Client: My target is the intein N-terminal splicing region from Flavobacteriaceae, and the site features a phenylalanine in a loop just ahead of a strand.

Target sequence: MKKILIGIFFLGLTNLIYSQTAFHPESFFSKIKTLSTVNAAYINNVFDANNSKRVVYLENKVAEYDIKKQPLFNKEFESYIVVFEEHNNYQGSINATYDENGEIINTHEKFKNIKLPFLVLNVINKTYPGFIIQSNFYIVNYSKNKATKKFFKVKIEKEGEIKSLKINPEGKII

Starting minibinder: SSLKIEVTAPKTVDEDDPDALSREEERERSLRILRRARAELEADPDPDVEVKLSVTFVQDGVTTTIELED

Folding the sequences together gives this model.
Amino acid sequence: MKKILIGIFFLGLTNLIYSQTAFHPESFFSKIKTLSTVNAAYINNVFDANNSKRVVYLENKVAEYDIKKQPLFNKEFESYIVVFEEHNNYQGSINATYDENGEIINTHEKFKNIKLPFLVLNVINKTYPGFIIQSNFYIVNYSKNKATKKFFKVKIEKEGEIKSLKINPEGKII
Amino acid sequence: SSLKIEVTAPKTVDEDDPDALSREEERERSLRILRRARAELEADPDPDVEVKLSVTFVQDGVTTTIELED
């Protein structure tokens, strides 16, 4: 049918609000969020205001994507796996599984070398003074009706000694 | 920006239904649906979207993914 609707359908909402819904309870925001509420549970579980804009941008694309309006949508299929990849450098991706109603069942997010939150930087500097952060991955595993798992894998180095750390967003080494 | 799309196996049908498709017939139908969808996507391409379609089947507890040939 109309393939051009993939990009255009979101334009009517872009100049309103992209933020989490928990902070804006008025009826105005309820009307604005109607088109985005199908996957509010996903956003409410993965969103973190302290995260890099790279992560937030891609998570919003996942939440707003409407598999039911795509040419491949067909009543014969039970679910759809869609891979969202970052623009320009291909260093981040989200694999999202949508059911036949367009609801996200689960996702796996992996982002290379994003800006680390303050609490993560702080625990590294306190626990491993003098180590240099070489690289990181941000990992998010979301499943409907299960606790969302979020963590950083951080590679640090000091004078040739390399350590790999797993740290949650609250700054706890796991 | 790239968007790759994978589709899972068809909905399960009643195996006791004499008109139910065989596993091979379901696979062939799924691939025909994906070929038609790919043709529609390629006829009106989006420069922000890279179309790669596949179908995933479960066979004797083993998951197999088949990508559409170029």
């Amino acid at each position: 049918m109309k393939k051009i609707l993939i990009g255009i359908f979101f334009l009517g909402l872009t100049n309103l609000i992209y933020s989490q819904t928990a902070f804006h309870p008025e009826s105005f925001f309820s009307k604005i969020k109607t088109l985005s509420t199908v996957n509010a549970a996903y956003i409410n579980n993965v969103f973190d205001a302290n995260n890099s804009k790279r992560v937030v941008y891609l998570e919003n694309k996942v939440a707003e994507y409407d598999i039911k309006k795509q040419p491949l949508f067909n009543k014969e299929f039970e679910s759809y796996i869609v891979v969202f990849e970052e623009h320009n450098n291909y260093q981040g991706s989200i694999n999202a599984t949508y059911d036949e109603n367009g609801e996200i069942i689960n996702t796996h997010e992996k982002f290379k070398n994003i800006k680390l939150p303050f609490l993560v930087l702080n625990v590294i500097n306190k626990t491993y003074p003098g180590f240099i952060i070489q690289s990181n991955f941000y990992i998010v595993n979301y499943s409907k009706n299960k606790a969302t798992k979020k963590f950083f894998k951080v590679k640090i180095e000091k004078e040739g000694e390399i350590k790999s750390l797993k740290i949650n967003p609250e700054g706890k080494i796991i | 920006s790239s968007l790759k799309i994978e589709v899972t196996a068809p909905k399960t049908v009643d195996e006791d239904d004499p008109d139910a498709l065989s596993r091979e017939e379901e696979r062939e139908r799924s691939l025909r649906i994906l070929r038609r969808a790919r043709a529609e996507l390629e006829a009106d391409p989006d420069p922000d979207v890279e179309v790669k379609l596949s179908v995933t089947f479960v066979q004797d507890g083993v998951t197999t993914t088949i990508e559409l040939e170029d």

Consultant: That is target F77. The binder's first strand pairs with the target strand running from E78 to E85, while its helix lies against target P71, L72 and F77. All structures and outcomes here are computational predictions, untested by experiment.

Client: What does the binder mutation L53V do? The leucine, on the second strand, grazes target L72.

Consultant: It is predicted to impair binding. The design has no reliable placement on the target, so contacts cannot explain why, though a shorter side chain may support the fold less well.

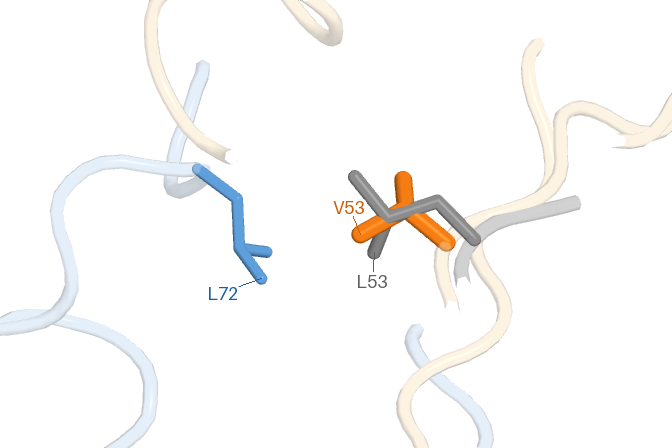
Binder L53V near target L72, with the old side chain gray, the new one orange and target residues blue. Dashes in these pictures mark polar contacts in a single prediction; the discussion ignores those that don't recur across predictions.

Client: And R29P? This arginine in the binder's helix forms a salt bridge with target E76.

Consultant: That is expected to hurt, and the bound position becomes uncertain. Losing the charge pair is a plausible cause, and proline may also disrupt the helix.

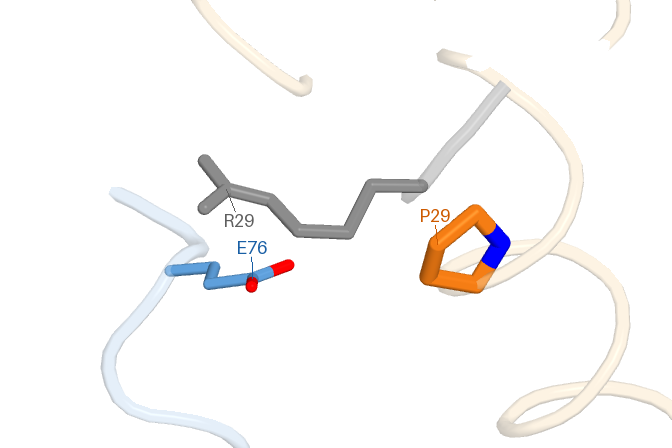
Binder R29P beside target E76.

Client: What about S2P, in the binder's opening loop? The serine makes a backbone hydrogen bond with target E85.

Consultant: It is predicted to improve binding greatly, and is carried forward in the best design so far. The proline only brushes target H87, but the binder shifts. Binder K4 now pairs with the backbone of target E85 instead of V83. Binder L3 leaves target Y65 and F84 for K61, and binder I5 meets Y65. The gain probably comes from this new alignment of the strands.

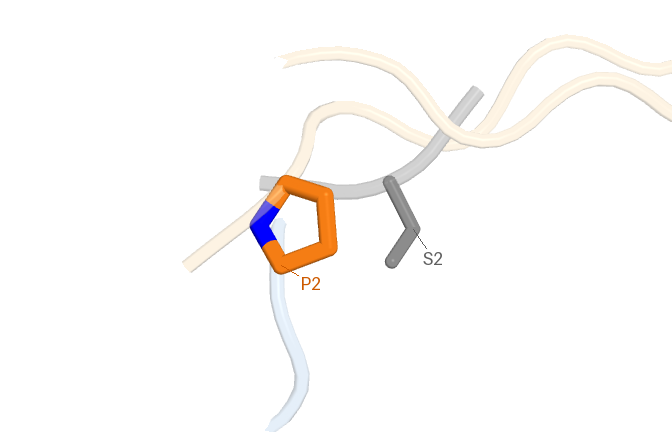
Binder S2P, with the earlier binder laid onto the variant's pose.

Client: How does S54Y fare? This serine on the binder's second strand lightly touches target L72.

Consultant: Predicted binding is much impaired, and no dependable complex emerges. Perhaps there is too little room for an aromatic ring.

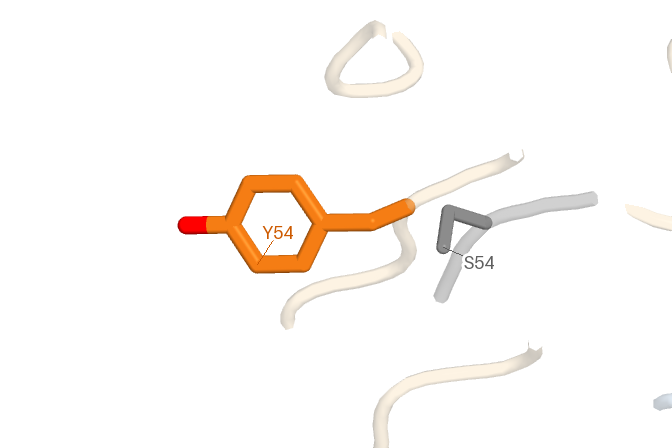
Binder S54Y, with the variant laid onto the earlier design's pose.

Client: And R29Y? Binder R29 still has its salt bridge to target E76.

Consultant: It is expected to hurt badly, with no clear docking position. Tyrosine fits a helix better than proline does, yet both remove the positive charge, which suggests that the salt bridge matters.

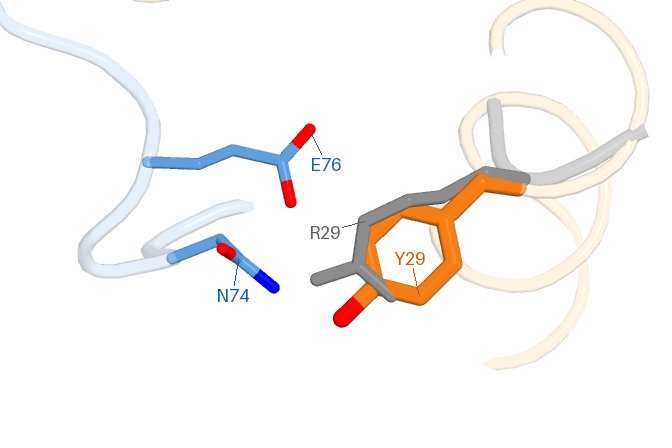
Binder R29Y laid onto the earlier design's pose, near target N74 and E76.

Client: What happens with L3Y, where the binder's first strand rests against target K61?

Consultant: Predicted binding is essentially unchanged, so leucine stays. The tyrosine reaches target Y57, L58, K61 and F84, while binder L53 loses target L72. Touching more of the target brings no evident net benefit here.

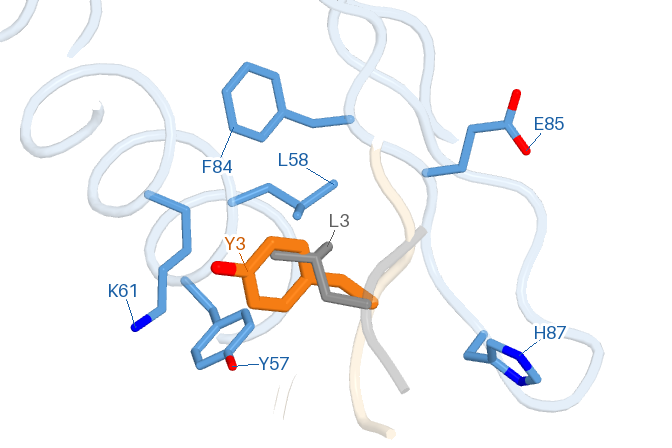
Binder L3Y among target Y57, L58, K61 and F84.

Client: Further along that strand, binder V7 sits against target L72 and V82. What of V7Y?

Consultant: That mutation is predicted to impair binding severely. Tyrosine keeps both partners and adds target Y65, I67, Q70 and Y80. Nearby contacts rearrange, with binder L34 gaining target L72 and binder A9 losing it. The ring may be too bulky, or its hydroxyl too polar, for this largely hydrophobic patch.

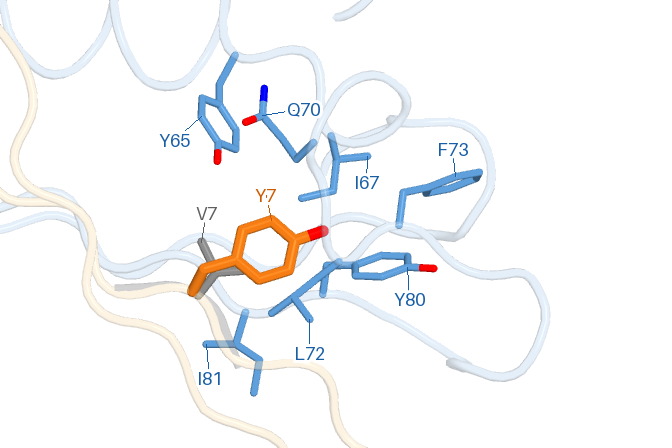
Binder V7Y among target Y65, I67, Q70, L72 and Y80.

Client: And T8I? In the best design so far, binder T8 shares a backbone hydrogen bond with target I81.

Consultant: It is expected to hurt considerably, and the binder cannot be placed with confidence. Isoleucine suits strands and offers the same backbone groups, so the cause is unclear. Threonine's hydroxyl or smaller size may matter.

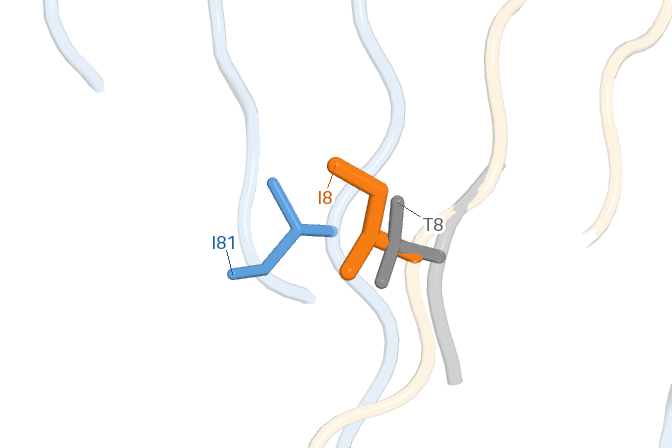
Binder T8I beside target I81.

Client: On the binder's helix, E40 leans on target P71. What does E40Y do?

Consultant: Predicted binding suffers heavily. Tyrosine still touches P71, and binder P10 gains a contact with target S79, so the contacts do not account for the loss.

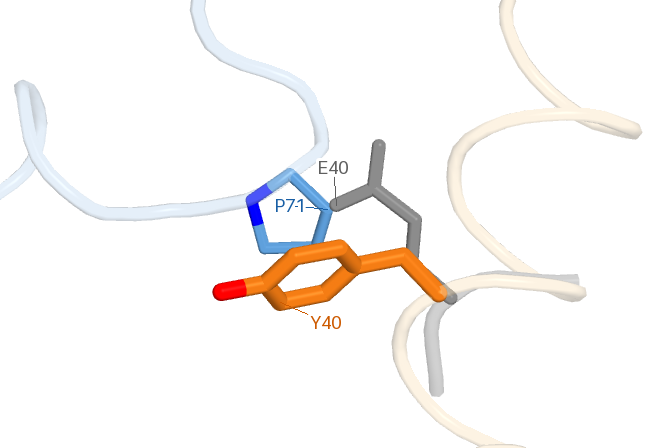
Binder E40Y beside target P71.

Client: Back at binder L3, which lies against target K61, what about L3H?

Consultant: Histidine is expected to hurt a great deal. It only skims target E85, and binder I5 loses target Y65. Since leucine and tyrosine perform alike, this position may need hydrophobic packing that the more polar histidine supplies poorly.

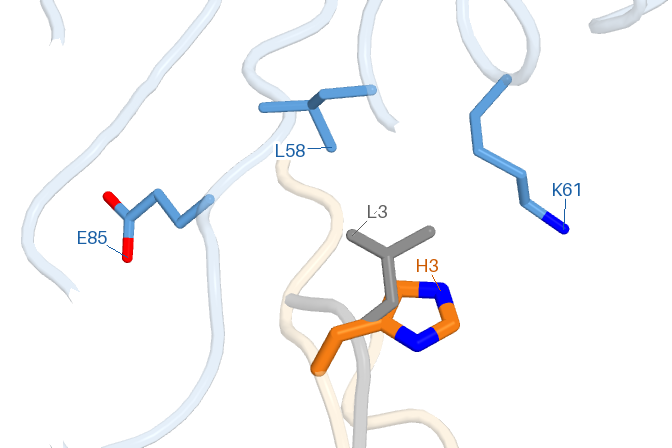
Binder L3H near target L58, K61 and E85.

Client: And A37V? This alanine in the binder's helix nestles against target P71 and L72.

Consultant: It is predicted to impair binding sharply. Valine touches the same residues, but binder L53 loses target L72. The branched side chain may wedge a close fit apart, and it is also less favorable in a helix.

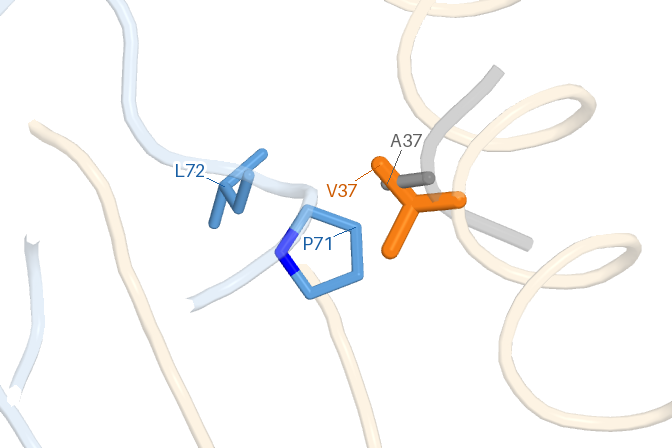
Binder A37V against target P71 and L72.

Client: What about A9W? Binder A9, on the first strand, contacts target L72, F77 and Y80.

Consultant: A large loss of binding is predicted. Tryptophan keeps those neighbors, but binder K11 loses its salt bridge to target E76 and its contact with F77, and binder A37 comes off target P71. The big ring probably pushes the target loop and the binder apart.

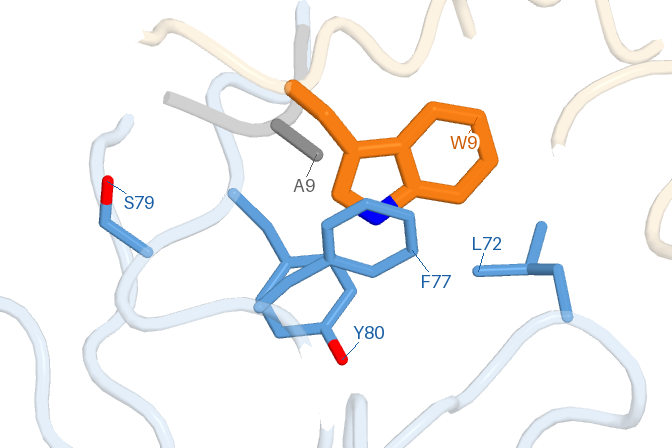
Binder A9W among target L72, F77, S79 and Y80.

Client: Next door, binder P10 touches target I81. How does P10V fare?

Consultant: It is expected to help greatly, and joins S2P in the best design so far. Valine keeps the I81 contact and forms backbone hydrogen bonds with target E78 and S79. Binder T12 gains a hydrogen bond to target E78, and binder K4 settles against target E85. Proline lacks a backbone NH, so replacing it probably lets the strand pairing extend.

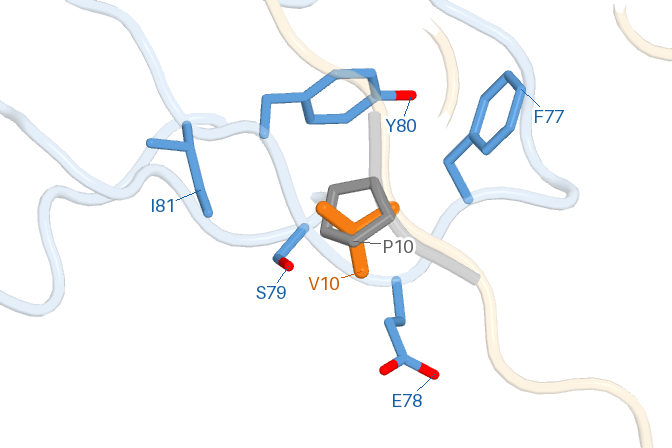
Binder P10V alongside target F77, E78, S79, Y80 and I81.

Client: What does P2T do? Binder P2 makes only glancing contact with target H87.

Consultant: Predicted binding holds about level, and proline stays. Threonine brushes target Y57, E86 and H87, and binder E50 gains a hydrogen bond to H87. The proline ring itself therefore seems dispensable, at least with binder V10 present.

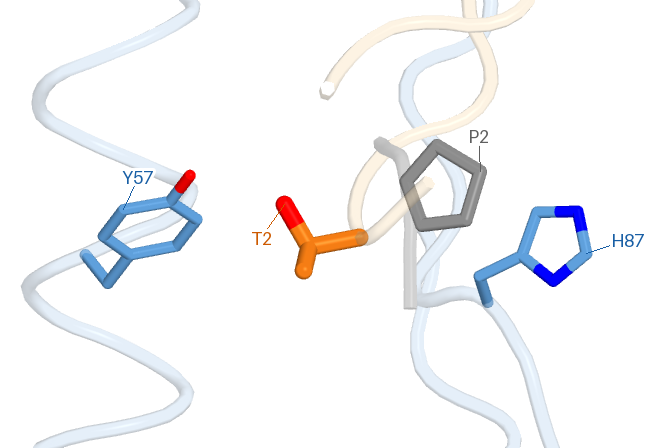
Binder P2T near target Y57 and H87.

Client: And K4L? Binder K4 lies against target E85 and bonds to its backbone.

Consultant: It is expected neither to help nor to hurt, so lysine remains. Leucine preserves both interactions, suggesting that the positive charge contributes little here.

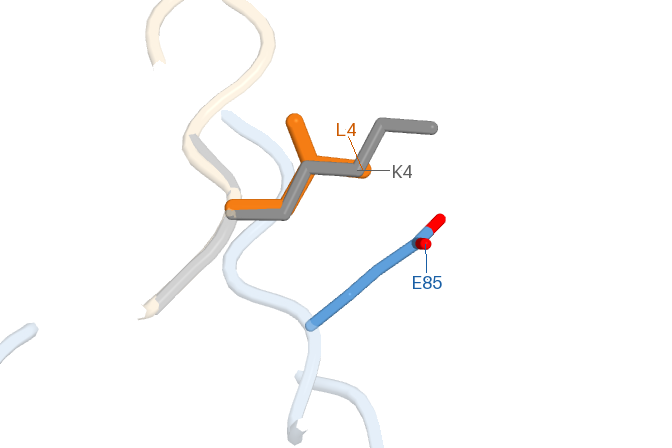
Binder K4L beside target E85.

Client: Which design is best overall?

Consultant: The one carrying S2P and P10V. It is predicted to bind far better than the start, with a confidently modelled interface.

Final sequence: SPLKIEVTAVKTVDEDDPDALSREEERERSLRILRRARAELEADPDPDVEVKLSVTFVQDGVTTTIELED

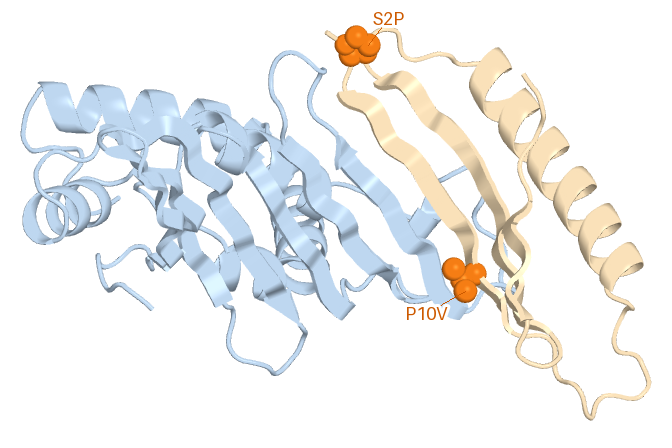
The final complex, with the target pale blue, the binder pale orange and the side chains changed by S2P and P10V as orange spheres.

Client: So what does this target want from a binder?

Consultant: The predictions favor a binder strand paired along target E78 to E85 through the backbones of binder K4, E6, T8 and V10. Position 10 does better with valine, which has a free NH, and position 8 with threonine than with isoleucine. Position 4 accepts lysine or leucine, and position 3 leucine or tyrosine. At position 2, proline beats serine, and threonine can stand in for it.

Around target P71, L72 and F77, they favor compact hydrophobic side chains at binder V7, A9 and A37, supported by L53, with binder R29 supplying a positive charge for target E76. They argue against extra bulk at binder positions 7, 9, 37 and 54, tyrosine at 40, histidine at 3, shortening L53, losing R29, and proline within the pairing strand.